A nanobody against a DUF6194 domain-containing protein

The nanobody covers a mixed surface on its target, a DUF6194 domain-containing protein from the Terrabacteria group. Aromatic residues on the strands meet a helix carrying aliphatic and basic side chains, and the surrounding loops add more rings and polar groups. All structures and binding outcomes here are computed predictions, not measurements.

The target sequence is: MNSADFETFVMALPNVQCVKNFGYSLFFVGDDHRLPFVSIAHSDNDFDNVSNLDREGVFRLNIGVSKATFNDLNSCLPDGEIDFSMVNVFLPHPHYASQHFVCILNPDGDHVVRTKQLIKEAHAIAESIHQRKKDRR

The starting nanobody is: QVQLVESGGGLVQPGGSLRLSCAASGFTFSEYYMNWYRQVPGQGLEWVTSIGLDHITVYADSVKGRFTVSRDNPKSTVSLQMNSLKPEDTGVYYCMAETWGDDNEEHWGQGTQVTVSS

Backbone model:
């Protein structure tokens, strides 16, 4: 799947809106555009340039998951410096790991199915946050 | 003990500028999304702008091009530069710090008054 295929998949989920900004496609539940649950990085920028996104057809999916899922995905990472330019590998997000965001460049094979599962999990978390904030209005 | 303290509000004429500041303590500032909200008299809270951990900013349509949010992580501050102010910008401005997740945290300041009037 290319980046457009993933955008189509995310937009098919209930109550999703997309905002394009800073070379990202940012996906939100509803019209509260503060906290994207998924984003797609299409190019490097001054603050986010560790993935070498200047390569043709390369994109990074960024996905907010549960603490448990974050820990499971990262339980086997080697010690030392992470190479954020690797394709088809789940990694902690270079800037949002403290928020349990993971990332993957150009998911392929079995990772496509896993990526879709993670996107649905992120959407469910975002729906829960959205409902809690709506109930406080 | 978490605290957010807004400052820099005041009275200004239409077309003028103000710079709001929010000083944070009691949490790891660099790990939080920072937001500005405003309470317009007779209306609910209105989201104004957000700035992420990586300094990516998002603005409400009503303030885009006039307001600029920034953060200084070493000083644990977020700032809002408000230019070309209009009477409809009048309200109490709150900063808010939050995390993402199923057990997300939200921390609110007490607000600072901005009045745009001739």
């Amino acid at each position: 799947m290319n980046s457009a295929d993933f955008e189509t998949f995310v937009m098919a989920l209930p109550n999703v809106q997309c905002v394009k900004n800073f070379g990202y496609s940012l996906f939100f539940v509803g019209d509260d555009h503060r906290l994207p649950f998924v984003s797609i990085a299409h190019s490097d920028n001054d603050f986010d340039n560790v993935s070498n996104l200047d390569r043709e057809g390369v994109f990074r999916l960024n996905i907010g998951v549960s603490k448990a899922t974050f820990n499971d995905l990262n339980s086997c990472l080697p010690d030392g410096e992470i190479d954020f330019s690797m394709v088809n590998v789940f990694l902690p997000h270079p800037h949002y790991a403290s928020q349990h965001f993971v990332c993957i460049l150009n998911p392929d094979g079995d990772h496509v199915v896993r990526t879709k599962q993670l996107i649905k999990e992120a959407h469910a978390i975002a729906e829960s946050i959205h409902q809690r904030k709506k109930d406080r209005r | 003990q978490v605290q957010l303290v807004e400052s820099g509000g005041g009275l200004v004429q239409p077309g003028g500028s103000l710079r709001l500041s929010c000083a944070a303590s009691g949490f790891t500032f660099s790990e939080y999304y920072m937001n500005w909200y405003r309470q317009v008299p007779g209306q609910g809270l209105e989201w104004v702008t957000s700035i992420g951990l990586d300094h990516i900013t998002v603005y409400a349509d009503s303030v885009k091009g006039r307001f600029t949010v920034s953060r200084d992580n070493p000083k644990s501050t977020v700032s809002l530069q408000m230019n070309s102010l209009k009477p409809e910008d009048t309200g109490v401005y709150y900063c808010m710090a939050e995390t993402w997740g199923d057990d997300n945290e939200e921390h609110w300041g007490q607000g600072t008054q901005v009045t745009v009037s001739s």

Numbering runs sequentially along each chain rather than by an antibody scheme. At the start, CDR1 lies against target Leu35 and the loop bearing Tyr96 and Gln99, while CDR2 meets target Asn21, Tyr24, Phe47 and Tyr96. CDR3 reaches target Arg34, Phe37, Phe101 and the helical stretch from Ile125 to Arg136. Each variant is made from the best design so far, called the baseline, and compared with it.

The first variant combines p.Tyr33Ile, p.Leu53Asp, p.Thr57Val and p.Gly101Pro. Binder Tyr33 rests on target Leu35, Tyr96 and Gln99, while Leu53, Thr57 and Gly101 make backbone hydrogen bonds to target Tyr96, Asn21 and Arg132, respectively. Predicted binding is greatly reduced. No reliable pose emerges, so there are no new contacts to read. Lost hydrophobic surface or a proline-constrained CDR3 could be responsible, but the edits cannot be separated.

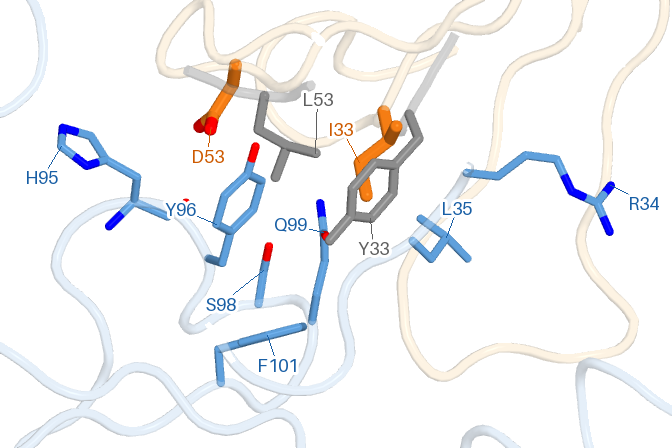
The edits p.Tyr33Ile and p.Leu53Asp are shown near target Leu35, Tyr96 and Gln99, with old side chains gray, new ones orange and target residues blue. Each close-up shows one of several predicted models, with close polar atoms joined by dashes; only those that persist from model to model count as bonds in the text.

Next come p.Asn35Trp, p.Glu98Trp, p.Asp102Glu and p.Asn104Asp. Binder Asn35 touches target Arg34, Glu98 forms salt bridges with target Arg34 and Lys133, and Asp102 and Asn104 hydrogen-bond to target Arg132. This variant is a poorer predicted binder. Both tryptophans lie against target Arg34, and Asp104 pairs with that arginine and Arg132, but the salt bridges from position 98 are gone. Bulky rings may be a poor exchange for an acid in such basic surroundings.

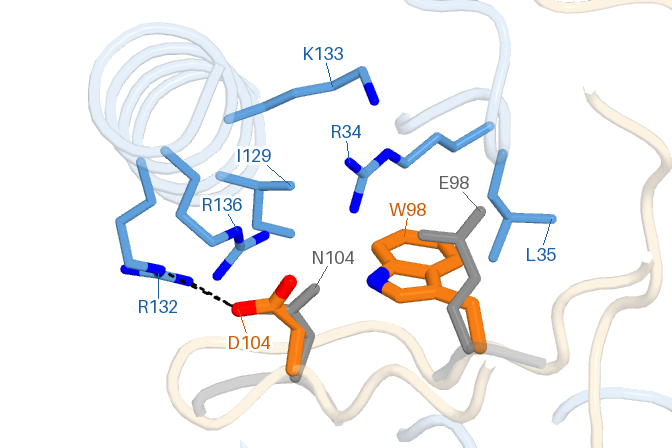
The edits p.Glu98Trp and p.Asn104Asp appear with target Arg34, Ile129, Arg132 and Lys133.

Another variant pairs p.Trp100Val with p.Glu106Tyr. Binder Trp100 sits in a hydrophobic pocket formed by target Leu35, Phe37, Gly64, Phe101, Ile125 and Ile129, and Glu106 pairs with target Lys133 and Arg136. The modelled interaction gets much weaker, and the nanobody cannot be placed with confidence. Valine is probably too small for the pocket and tyrosine removes a complementary charge, so either could contribute.

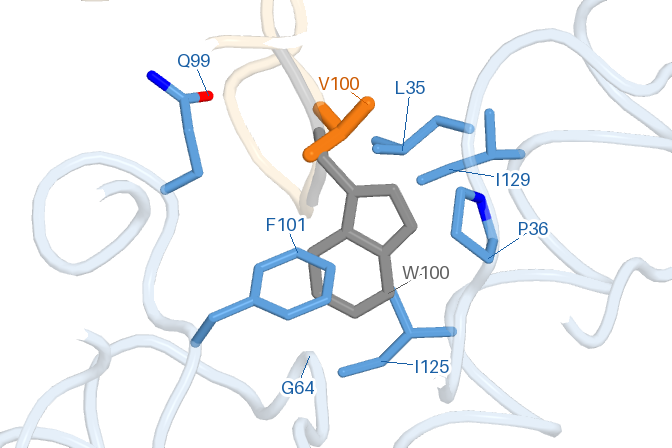
The edit p.Trp100Val is drawn among target Leu35, Phe101, Ile125 and Ile129.

The edits p.Ser50Val, p.Thr57Leu, p.Val58His and p.Asn104Gln come together. Binder Ser50 and Val58 only graze target Arg34 and His33, while Thr57 and Asn104 hydrogen-bond to target Asn21 and Arg132. The set is expected to hurt. Val50 settles against target Arg34, but the other new residues make only glancing contact. Both hydrogen bonds disappear, as does the one from binder Gly101 to target Arg132, and these losses plausibly outweigh the added packing.

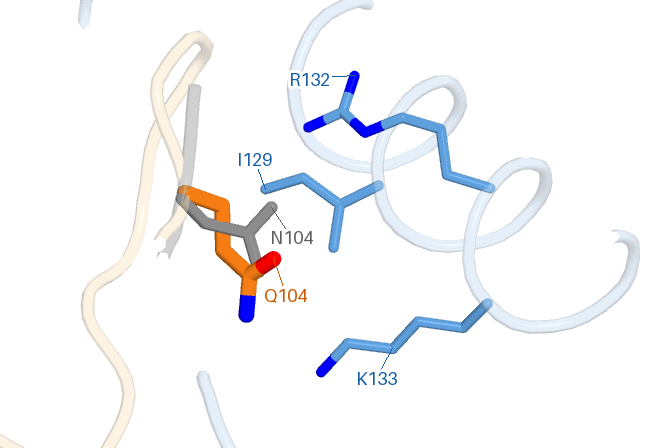
The edit p.Asn104Gln is shown beside target Ile129, Arg132 and Lys133.

The single edit p.Asp54Asn changes a CDR2 residue that lies against target His95 and hydrogen-bonds to target Tyr96. Predicted binding is essentially unchanged, and the starting design remains the baseline. Asn54 keeps those contacts and adds a hydrogen bond to target Tyr24, suggesting that the negative charge is dispensable here.

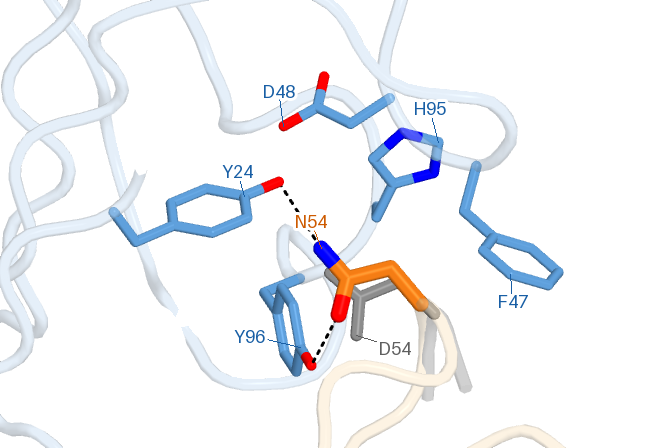
The edit p.Asp54Asn appears with target Tyr24, His95 and Tyr96.

In CDR3, p.Trp100Phe is combined with p.Asp102Glu. Binder Trp100 occupies the hydrophobic pocket, and Asp102 makes a backbone hydrogen bond to target Arg132. Predicted binding is improved, and both edits enter the baseline. Phe100 keeps the backbone hydrogen bond to target Gln99 and most of the pocket contacts, giving up target Leu35 but reaching Ala126. Glu102 now lies against target Ser66. The smaller ring may fit more comfortably, although the credit belongs to the pair.

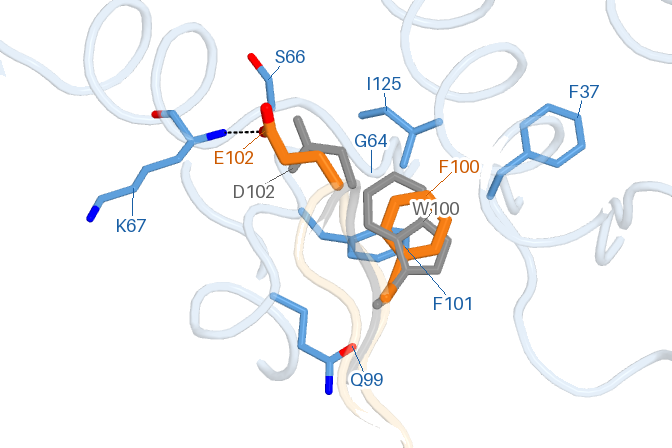
The edits p.Trp100Phe and p.Asp102Glu are drawn with target Phe37, Ser66, Phe101 and Ile125.

Onto this baseline go p.Tyr33Ile, p.Ser50Thr, p.Thr99Gln and p.Phe100Leu. Binder Tyr33 touches target Leu35, Tyr96 and Gln99, Ser50 meets target Arg34, Thr99 meets target Gln99, and Phe100 fills the pocket. The variant is expected to be a much weaker binder. Binder positions 50 and 99 keep their partners, but Ile33 loses target Gln99, and Leu100 no longer reaches target Phe37 or the helix. An underfilled pocket is a likely contributor.

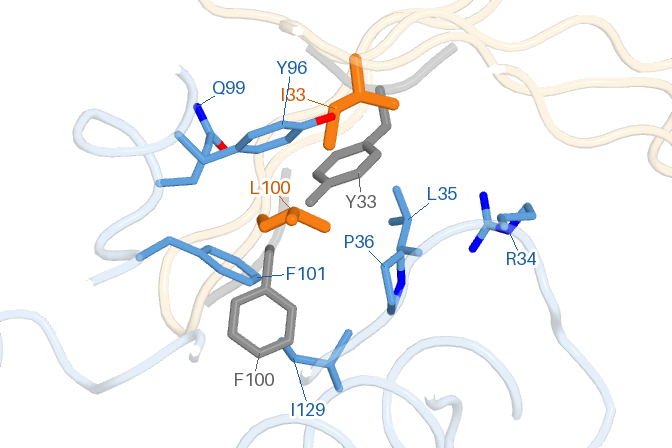
The edits p.Phe100Leu and p.Tyr33Ile are shown near target Leu35, Tyr96, Gln99 and Phe101.

The next variant carries p.Tyr33Trp, p.Val58Arg, p.Thr99Trp and p.Phe100Tyr. Binder Val58 rests on target Val19, and the other residues have the contacts just described. Predicted binding is sharply reduced. Trp33 gains target Pro36, Arg58 bonds to the backbone of target His33, and Trp99 gains target Ser98, yet Tyr100 loses target Gly64, Ile125 and Ala126. A hydroxyl may be unwelcome in the nonpolar pocket, though the added bulk elsewhere could matter as much.

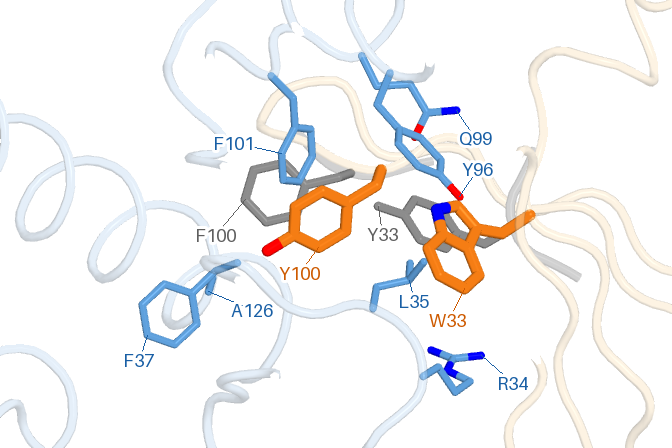
The edits p.Phe100Tyr and p.Tyr33Trp appear among target Leu35, Phe37, Tyr96 and Phe101.

With p.Thr57Ser and p.Met96Leu, the residues replaced are one that bonds through the backbone to target Asn21 and one that just brushes target Arg34. The modelled interaction stays about as strong, and neither edit is kept. Ser57 preserves the hydrogen bond, as a similar small polar residue might. Leu96 makes fuller contact with target Arg34, while binder Asn104 loses its bond to target Arg132, so small changes may cancel.

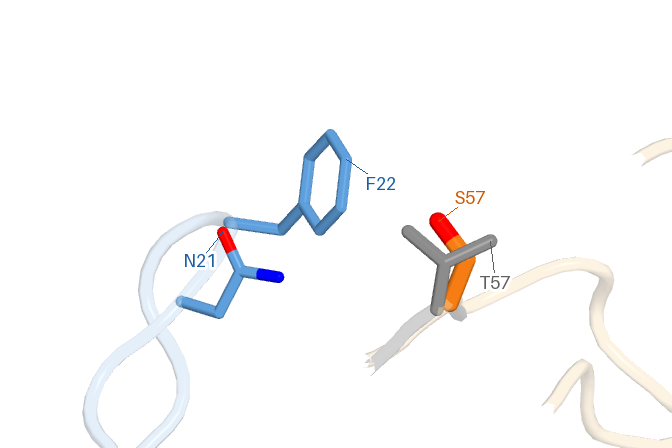
The edit p.Thr57Ser is shown beside target Asn21 and Phe22.

The edit p.Asp54Asn is now made on this baseline, where Asp54 touches target His95, bonds to target Tyr96 and sits near the like charge of target Asp48. Predicted binding holds level, and the edit is not retained. Asn54 keeps the contacts without the charge, which suggests that any repulsion is mild.

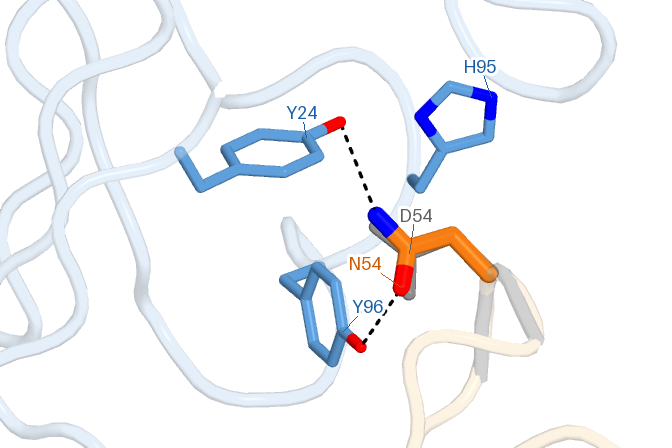
The edit p.Asp54Asn is drawn against target Tyr24, His95 and Tyr96.

The edit p.Glu106Asp shortens a CDR3 acid that, in the baseline, forms a salt bridge with target Arg136. The result is a better predicted binder and becomes the baseline. Asp106 pairs with both Lys133 and Arg136 on the target helix, and binder Phe100 regains target Leu35, although some contacts elsewhere are lost. The shorter side chain probably holds its carboxylate in a better position between these basic residues, which lie about a helical turn apart.

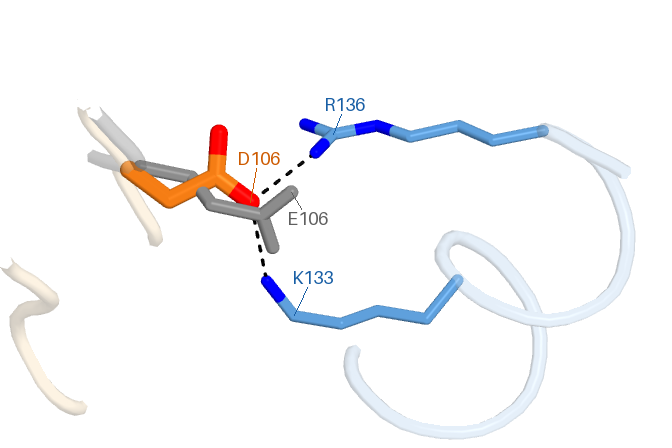
The edit p.Glu106Asp appears with target Lys133 and Arg136.

On its own, p.Phe100Leu replaces the ring that spans the pocket from target Phe37 and Phe101 to Ile125, Ala126 and Ile129. The modelled interaction gets far weaker. Leu100 retains the backbone bond to target Gln99 and touches target Leu35, Tyr96 and Phe101, but loses Phe37, Gly64 and the helix. Hydrophobicity alone is apparently not enough, and the pocket seems to need the reach and flat face of a ring.

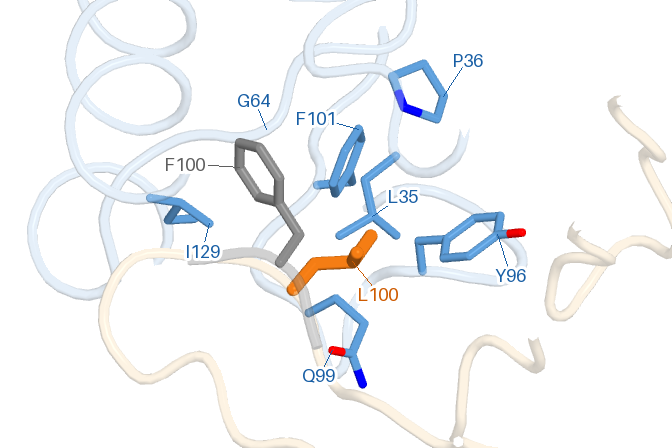
The edit p.Phe100Leu is shown among target Leu35, Tyr96, Gln99, Phe101 and Ile129.

The following variant joins p.Asp54Glu to p.Phe100Trp. Binder Asp54 bonds to target Tyr96 near Asp48, and Phe100 spans the pocket. Predicted binding is reduced. Glu54 gains a hydrogen bond to target Tyr24 but presses against target Asp48, while Trp100 lacks the contacts with target Ala126 and Ile129. Closer like charges and a poorer ring fit are both plausible causes, the latter agreeing with the earlier gain when phenylalanine came in.

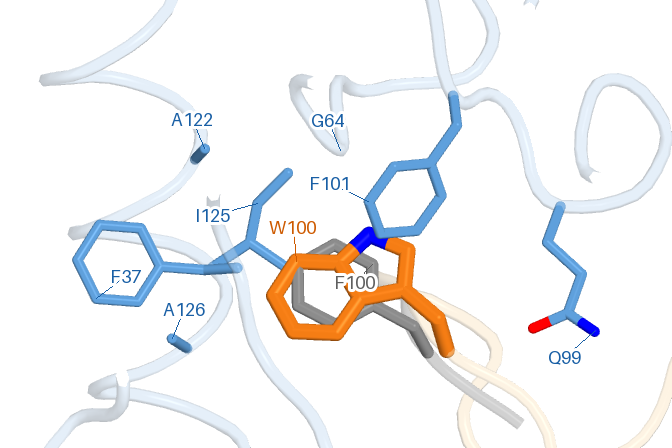
The edit p.Phe100Trp is drawn with target Phe37, Phe101, Ile125 and Ala126.

The edit p.Asp54Asn returns, now alongside binder Asp106, with the old residue still bonded to target Tyr96 and close to target Asp48. Predicted binding is again about the same, so the baseline stands. Asn54 adds target Tyr24 and His95 as partners, but these contacts bring no evident benefit.

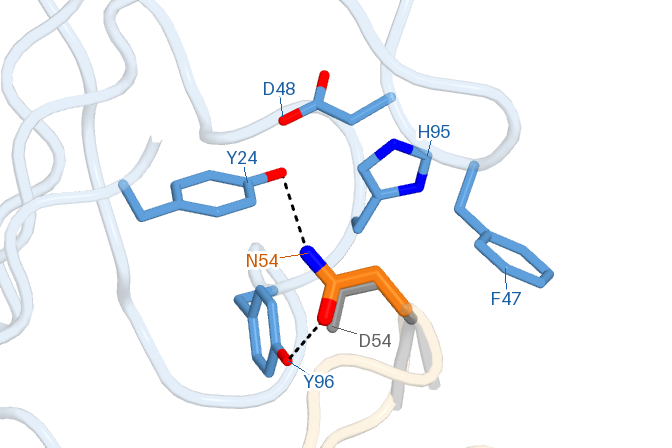
The edit p.Asp54Asn appears near target Tyr24, Asp48, His95 and Tyr96.

The edit p.Ser50Thr adds a methyl group to a CDR2 residue that only skims target His33 and Arg34. It is expected to neither help nor hurt, and is not carried forward. Thr50 rests more fully on target Arg34 while binder Phe100 loses target Leu35, perhaps an even trade.

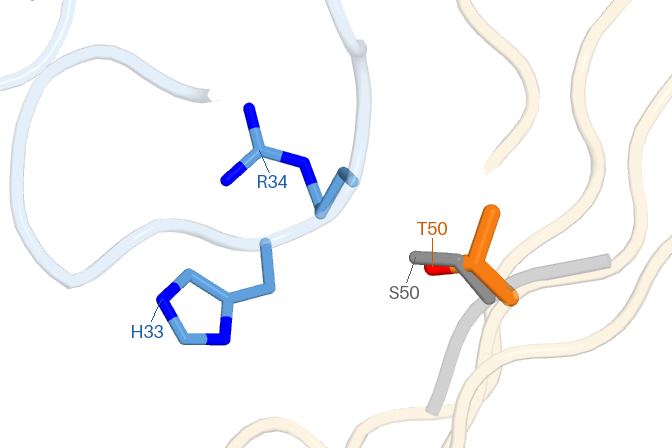
The edit p.Ser50Thr is shown beside target His33 and Arg34.

Also in CDR2, p.His55Arg replaces a residue lying against target Phe47. The modelled interaction is effectively unchanged, and histidine stays. Arg55 meets the same ring, so either planar group seems able to cover it.

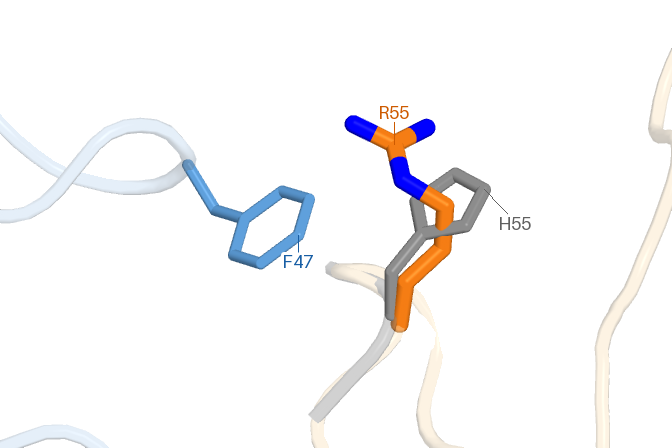
The edit p.His55Arg is drawn with target Phe47.

A further variant combines p.Ser50Thr, p.Gly52Ser, p.Asp54Asn and p.Val58Leu. Binder Ser50 and Gly52 make only slight contact with target Arg34 and Tyr96, Asp54 bonds to target Tyr96, and Val58 rests on target Val19 and His33. Predicted binding is improved, and all four edits are kept. Thr50 meets target Arg34, Ser52 hydrogen-bonds to target Tyr96, Asn54 bonds to the backbone of target Phe47, and Leu58 reaches target Phe28. Because the edits at 50 and 54 are neutral alone, Ser52 and Leu58 are the likelier contributors, but neither is isolated and the four may cooperate.

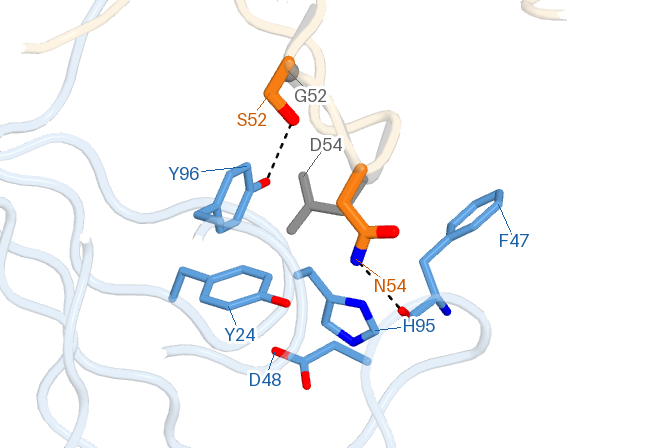
The edits p.Asp54Asn and p.Gly52Ser appear with target Phe47, His95 and Tyr96.

This variant is the best overall and a far better predicted binder than the start. It carries p.Ser50Thr, p.Gly52Ser, p.Asp54Asn, p.Val58Leu, p.Trp100Phe, p.Asp102Glu and p.Glu106Asp.

Its sequence is: QVQLVESGGGLVQPGGSLRLSCAASGFTFSEYYMNWYRQVPGQGLEWVTTISLNHITLYADSVKGRFTVSRDNPKSTVSLQMNSLKPEDTGVYYCMAETFGEDNEDHWGQGTQVTVSS

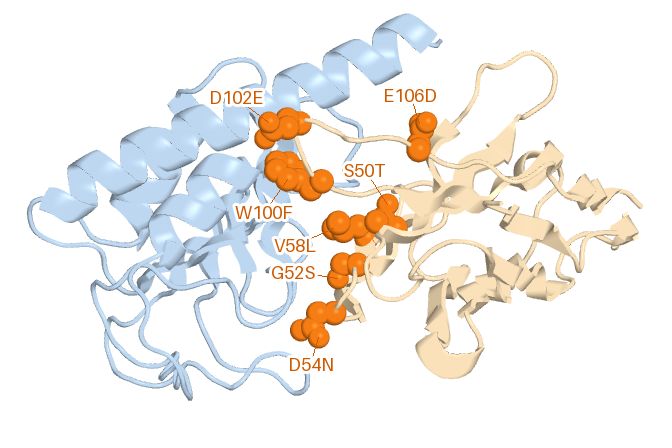
The whole final complex is shown with the target pale blue, the binder pale orange and the side chains that differ from the start as orange spheres.

The predictions favor a binder that fills the pocket between target Phe37, Phe101 and the helix with a nonpolar aromatic ring at position 100, preferably phenylalanine. Around it they favor acids facing the basic residues: binder Glu98 for target Arg34 and Lys133, and aspartate rather than glutamate at 106 for target Lys133 and Arg136. In CDR2, the favored combination puts small polar residues at 52 and 54 beside target Tyr96 and Phe47, places leucine at 58 against target Phe28, and keeps the backbone bond from 57 to target Asn21. Modest swaps at binder positions 50, 54, 55 and 57 are tolerated.

The clearest thing to avoid is a smaller aliphatic residue at binder position 100. With less certainty, since these edits come only in groups, the predictions also disfavor replacing binder Tyr33, trading the CDR3 acids for aromatics, putting tyrosine in the pocket, and extending an acid from position 54 toward target Asp48.